The target is small ribosomal subunit protein bS6 from Trichlorobacter lovleyi.

Target sequence: MRKYETIFILQPDLAEDDVKSVTDKVQDVVASLKGDFHRLDDWGTRKLAYAIRKFPRGRYYYLRFDGGAQLVAELERRLRLDEKVLRFLSVNITDEPEKKVAERKPVIEAAEAPEAAEAAAE

Starting nanobody (VHH) sequence: EVQLLESGGGEVQPGGSLRLSCAASGFTFSDRLMSWYRQAPGKQREWVSTILTGGVTYYAESVKGRFTISRDNAKNTLYLQMSSLRAEDTAVYYCATISPRVMSFKNPEDMAYWGQGTLVTVKP

Folding the sequences together gives this model.
């Protein structure tokens, strides 16, 4: 099995039931394709570097899982089709040092910081 | 406030069965993953099983095939059906859950709330 991270960004201000539908879907995909679910973190709503579909902010989630390439492909297919999902990115981290993987934090990239929404307003 | 109350522990012979329950209150039960952990005498608390918000289940390798986690969202109750019990399953069993923002579950440090525990003894 390979190690993956997927960051996905939801529309801001979704009802909690809509958020749950996406997070449940992600859990279901990992399980149904015999992946190993490690964690799913709500990193909160943040400004985007630039607006996506006219949303200047998005609600960030970090998913850490193990699985095959087929799992990642199906996960991304499901996220791509879900209107509530603004953006996603999956990274194969199988060859990363275990210490670095364990050190993943809610604040990971400056380009995804609150500045995105402010740039749209300047 | 979050409260978790375990019950159903007791003594059982090797190969026997027990069903543990955990009554939950103080939060929206259906919105959180729920876990069972156990702590044998002289050992660290270890993960046993977790059921996610959508009903997906995970098990520690040592209990896979023998234990079944389930939940009843209408009753705010978590269950652990244990079968084919062995002496090594003797432990205090804990019900646990997370804070709302982090859905991680294989380490005790991932849990924010714990029950008081219920003792399971498998006689040698």
């Amino acid at each position: 099995m390979r190690k993956y991270e997927t960051i996905f960004i939801l529309q801001p201000d979704l009802a909690e039931d809509d958020v749950k539908s996406v997070t449940d879907k992600v859990q279901d995909v990992v399980a149904s394709l015999k992946g190993d679910f490690h964690r799913l973190d709500d990193w909160g709503t943040r400004k985007l570097a630039y607006a996506i579909r006219k949303f200047p902010r998005g609600r960030y989630y970090y998913l850490r899982f193990d699985g095959g390439a087929q799992l990642v492909a199906e996960l991304e297919r499901r996220l791509r089709l879900d209107e509530k999902v603004l953006r996603f990115l999956s990274v194969n981290i199988t060859d990363e040092p275990e210490k670095k993987v364990a050190e993943r934090k809610p604040v990971i990239e400056a380009a995804e910081a609150p500045e995105a929404a402010e740039a749209a307003a300047e | 406030e979050v409260q978790l109350l375990e019950s159903g522990g007791g003594e059982v012979q090797p190969g026997g069965s027990l069903r543990l329950s955990c009554a939950a209150s103080g939060f929206t039960f259906s919105d959180r993953l729920m876990s069972w952990y156990r702590q044998a005498p002289g050992k660290q608390r270890e993960w046993v099983s977790t059921i996610l918000t959508g009903g997906v289940t995970y098990y520690a390798e040592s209990v896979k095939g023998r234990f079944t986690i389930s939940r009843d969202n209408a009753k705010n109750t978590l269950y652990l059906q244990m079968s084919s019990l062995r002496a090594e399953d003797t432990a205090v069993y804990y019900c646990a859950t997370i804070s709302p923002r982090v859905m991680s579950f294989k380490n005790p440090e991932d849990m924010a709330y714990w029950g008081q525990g219920t003792l399971v003894t498998v006689k040698p």

All structures and effects on binding are computer predictions, not measurements.

## Design 1: L52M+K106E

With L52M in CDR2 and K106E in CDR3 (numbered sequentially along the chain), predicted binding is weaker than for the starting nanobody. Originally, binder L52 rests against target Q27 and F37, and binder K106 forms a salt bridge with target D36. The variant cannot be placed reliably. Glutamate would probably repel D36, but its effect cannot be separated from the methionine's.

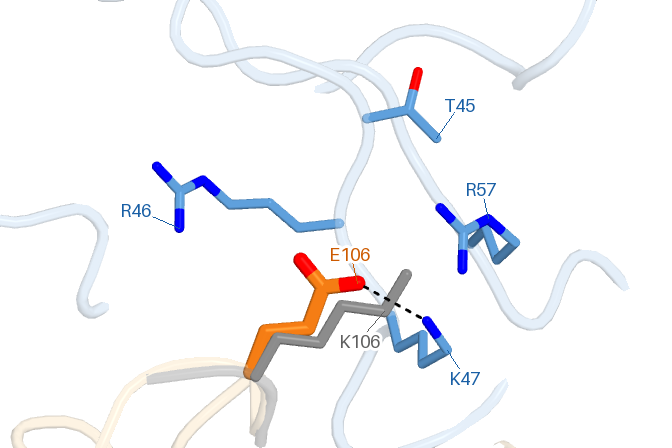
K106E, with the old binder overlaid on the new pose, the old side chain in gray, the new in orange, and target T45, R46, K47 and R57 in blue. Here and below, any dashes link polar atoms that lie close in one sampled model; some don't hold up in repeat predictions, and the text doesn't count them.

## Design 2: G54S+K106R

G54S+K106R is predicted to boost binding greatly. In CDR2, G54 only grazes the target helix, whereas serine fits against target D24 and Q27, hydrogen-bonding to them through its backbone and to Q27 and D28 through its hydroxyl. Binder R106 keeps the salt bridge to target D36 and adds a hydrogen bond to the F37 backbone, while binder V102 gains contact with target D41. Either change could drive the gain, and both carry forward in the best design so far.

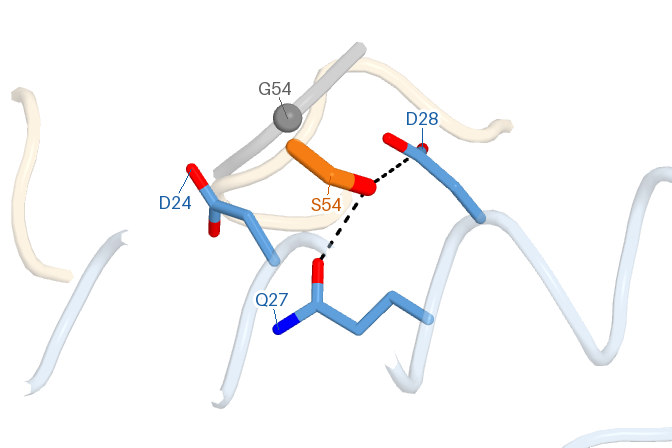
G54S beside target D24, Q27 and D28.

## Design 3: R101A

Predicted binding is weaker with R101A in CDR3, so arginine stays. Alanine preserves the main-chain hydrogen bond to target D42 but gives up the salt bridge and packing there. Farther away, binder S54 loses its bond to target D28, and binder M103 leaves target F37, so the cost may not be purely local.

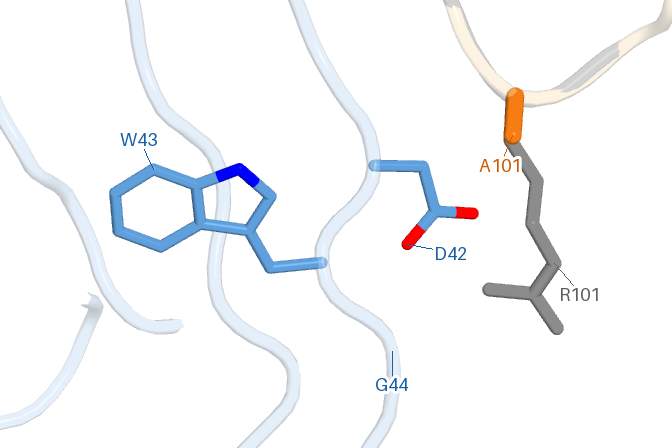
R101A with target D42, W43 and G44.

## Design 4: T53K+R106L

T53K+R106L is predicted to diminish binding sharply and is dropped. Binder T53 in CDR2 had hydrogen-bonded to target D24 and Q27, and binder R106 had engaged target D36 and F37. The new pose is uncertain. Lysine may be too long for the threonine's place against the helix, and leucine cannot supply arginine's polar contacts.

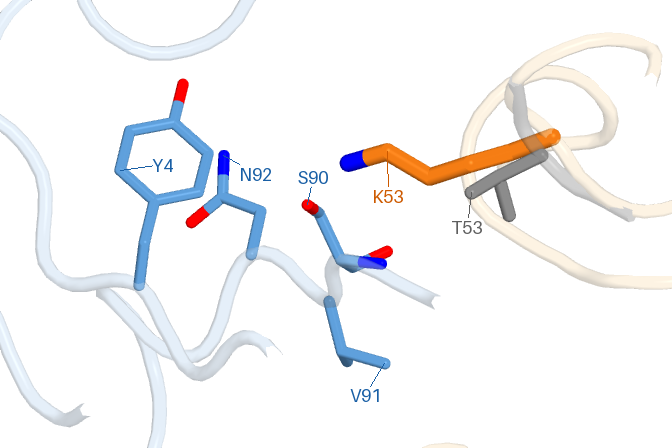
T53K, with the old binder superimposed on the new pose, and target Y4, S90, V91 and N92.

## Design 5: S54I+V102D

S54I+V102D makes predicted binding much weaker than for the best design so far. No dependable pose emerges, so any explanation rests on chemistry. Isoleucine replaces the hydroxyl that bonds to target Q27 and D28 with a branched hydrocarbon. In CDR3, aspartate would put a negative charge where valine lies against the acidic target D41.

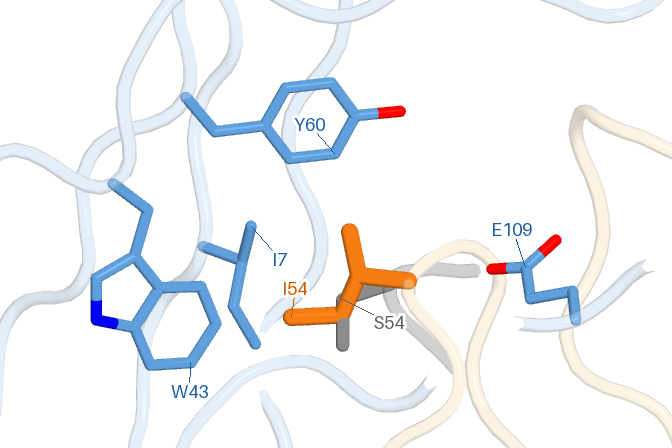
S54I, with the old binder overlaid on the new pose, and target I7, W43, Y60 and E109.

## Design 6: L52F+S104A

Predicted binding is again far weaker with L52F+S104A, and the pair is set aside. Binder F52 still meets target Q27 and F37, and A104 in CDR3 lies against target R39 as serine did. Binder F105 gains contact with target H38, but binder T53, S54 and M103 lose their respective links to target Q27, D28 and F37. The larger ring may nudge CDR2 out of position, though this design does not isolate it.

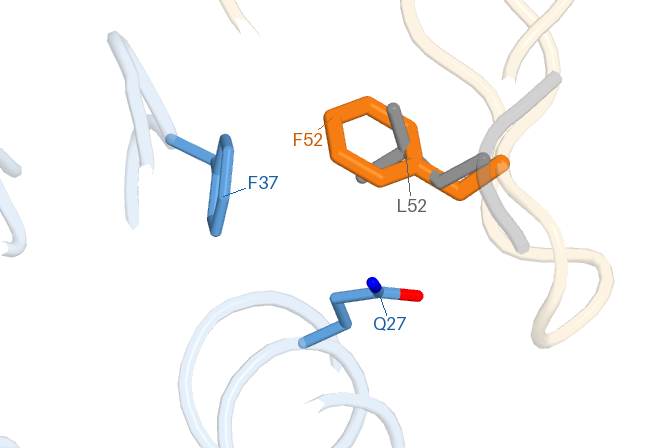
L52F next to target Q27 and F37.

## Design 7: S54G+V56I

Combining S54G and V56I in CDR2 is predicted to diminish binding greatly. Glycine keeps no stable contact with the target, and neighboring T53 loses its bond to target Q27. Binder V102 and M103 also lose their packing against target D41 and F37. Binder I56 reaches target Q27 as well as A31, and binder S104 bonds to the target H38 backbone, but these additions apparently cannot compensate.

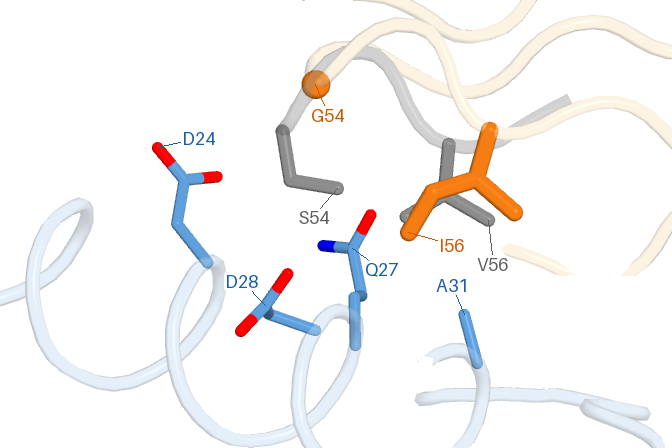
S54G+V56I with target D24, Q27, D28 and A31.

## Design 8: D31G+R101N

D31G+R101N leaves predicted binding about the same, and neither change is kept. Binder D31 in CDR1 only brushes target K20, and glycine has no lasting contact. Binder N101, like alanine earlier, retains just the main-chain bond to target D42. The salt bridge therefore looks dispensable, unless D31G offsets its loss.

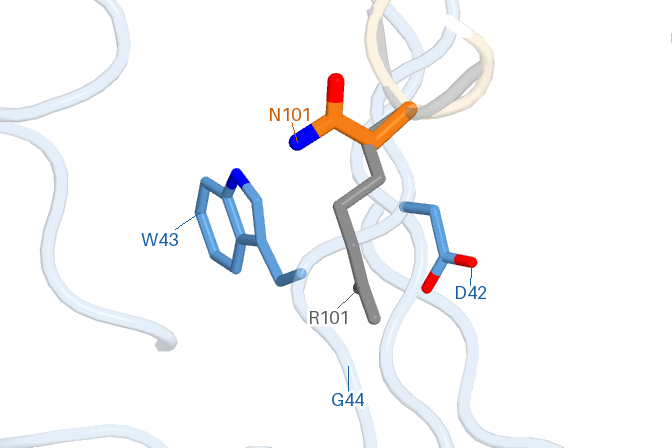
R101N alongside target D42, W43 and G44.

## Design 9: S54Y+V56H

With S54Y+V56H, predicted binding is far weaker. Tyrosine lies along the target helix and bonds to the backbone of Q27 and D28, while histidine touches target D28 as well as A31. However, binder L52 and Y58 come off target F37, binder T53 loses its bond to target Q27, and binder D31 approaches the like-charged target E16. The bulkier residues seem to displace the loop, even though binder M103 gains contact with target Q27.

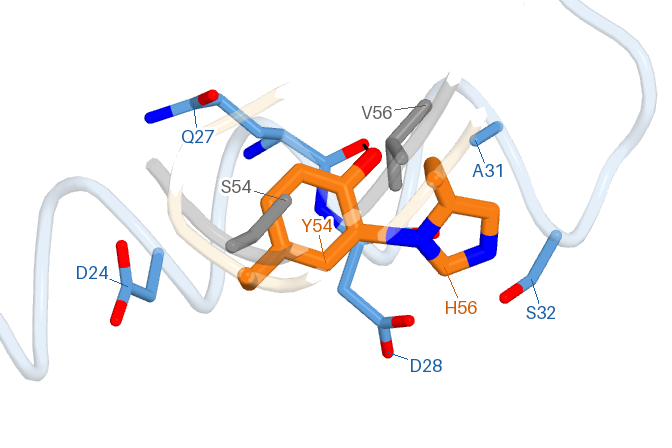
S54Y+V56H with target D24, Q27, D28, A31 and S32.

## Design 10: S54G+R101K

A large drop in predicted binding follows S54G+R101K. Glycine merely skims target D24 and Q27, and lysine, despite its charge, keeps only the main-chain bond to target D42. Binder T53 and M103 again lose hold of target Q27 and F37. Since design 8 tolerates losing the salt bridge, the missing serine is the likelier cause.

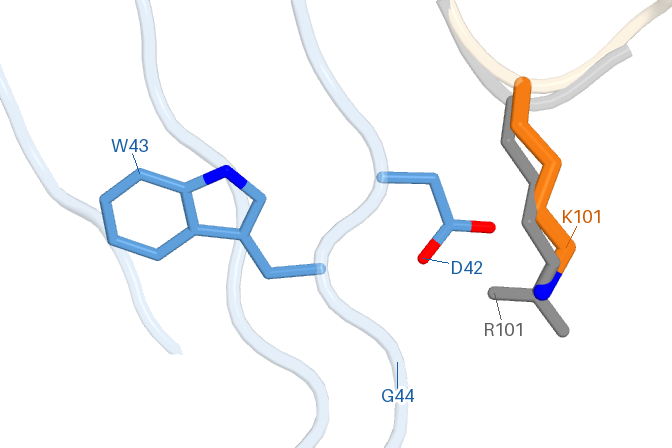
R101K near target D42, W43 and G44.

## Design 11: V102T+S104A

Predicted binding is stronger with V102T+S104A in CDR3, which becomes the best design so far. Threonine trades valine's packing against target D41 for glancing contact with R39, L40 and D41, and alanine keeps serine's contact with target R39. These contacts do not explain the gain. Alanine's acceptance here does suggest that L52F was the liability in design 6.

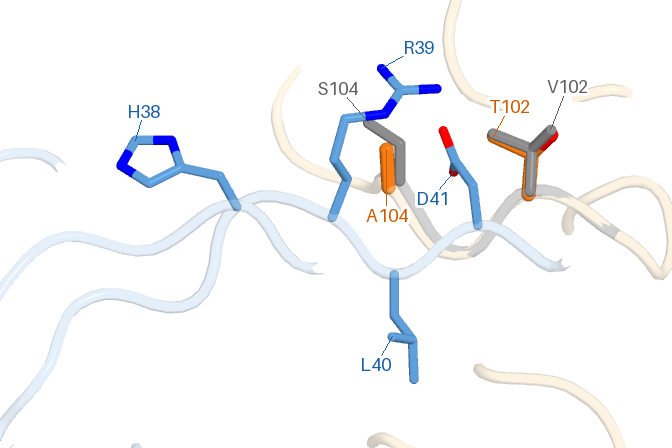
V102T+S104A with target H38, R39, L40 and D41.

## Design 12: T102V+M103Q

T102V+M103Q has little effect on predicted binding and is not adopted. Valine regains contact with target D41. Glutamine preserves methionine's packing and main-chain bond with target L40, while exchanging contact with target F37 for a hydrogen bond to Q27. Both changes may be neutral, or their effects may cancel.

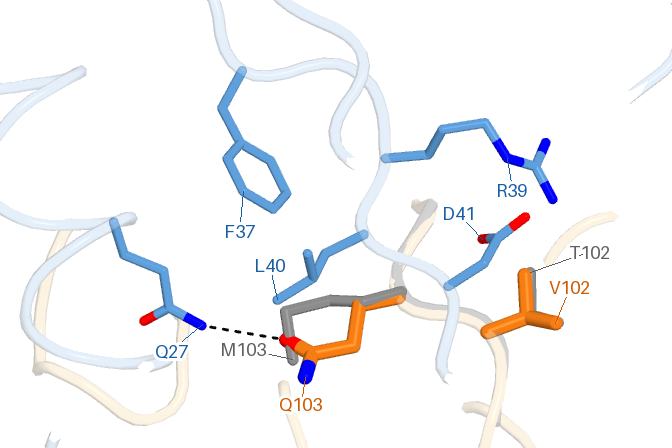
T102V+M103Q with target Q27, F37, R39, L40 and D41.

## Design 13: S54T+R106T

S54T+R106T is predicted to diminish binding severely, and its placement on the target is unreliable. At binder position 54, threonine keeps a hydroxyl, but its extra methyl may crowd the helix. At 106, it is short and uncharged, so it cannot reproduce the salt bridge to target D36. Either change could be responsible.

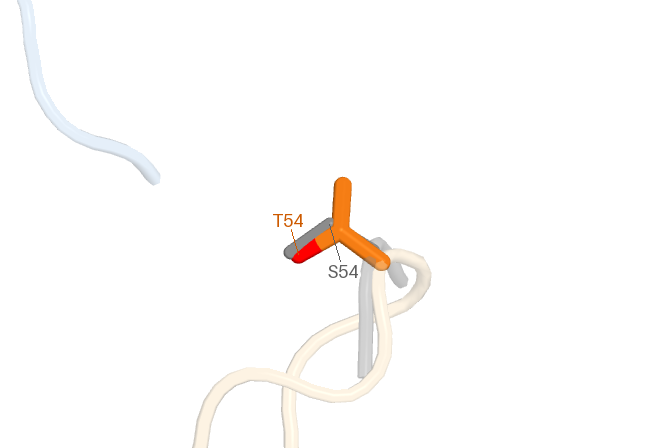
S54T, with the old binder superimposed on the new pose and no target residue near enough to draw.

## Design 14: D31N

D31N makes predicted binding slightly stronger and is kept. Both aspartate and asparagine at this CDR1 position make only marginal contact with target K20, so the contacts offer no clear reason. Removing a negative charge may help a little near a largely acidic site.

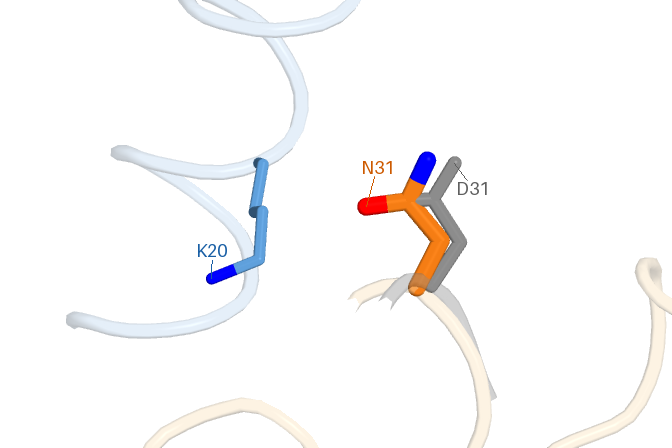
D31N beside target K20.

## The resulting nanobody

The best design overall carries D31N+G54S+V102T+S104A+K106R. Its predicted binding is far stronger than that of the starting nanobody, and its interface is modelled with confidence.

Final sequence: EVQLLESGGGEVQPGGSLRLSCAASGFTFSNRLMSWYRQAPGKQREWVSTILTSGVTYYAESVKGRFTISRDNAKNTLYLQMSSLRAEDTAVYYCATISPRTMAFRNPEDMAYWGQGTLVTVKP

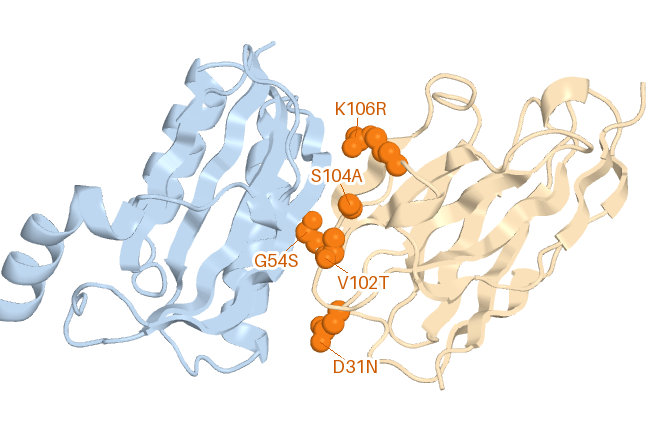
The whole final complex, with the target in pale blue, the binder in pale orange, and side chains that differ from the start as orange spheres.

## What this target wants from a binder

The predictions favor a compact, polar CDR2 against the target helix. Binder T53 and S54 supply hydrogen bonds to target D24, Q27 and D28, while binder L52, V56 and Y58 provide packing around target Q27, A31 and F37. Serine at 54 has the most consistent support: every design replacing it has much weaker predicted binding, although each also carries another change.

Along the target strand, the predictions favor a CDR3 that pairs its backbone at 101 and 103 with target D42 and L40. Small A104 sits against target R39, aromatic F105 against F37, and positively charged R106 reaches D36. There appears to be some latitude at binder 101 (arginine or asparagine), 102 (threonine or valine) and 103 (methionine or glutamine), and neutral asparagine is slightly preferred to aspartate at binder 31.

The predictions argue against alanine at binder 101. On the evidence of paired changes, they also disfavor glycine at 54, larger side chains at 52, 53, 54 or 56, an acidic residue at 102, and loss of the positive charge at 106.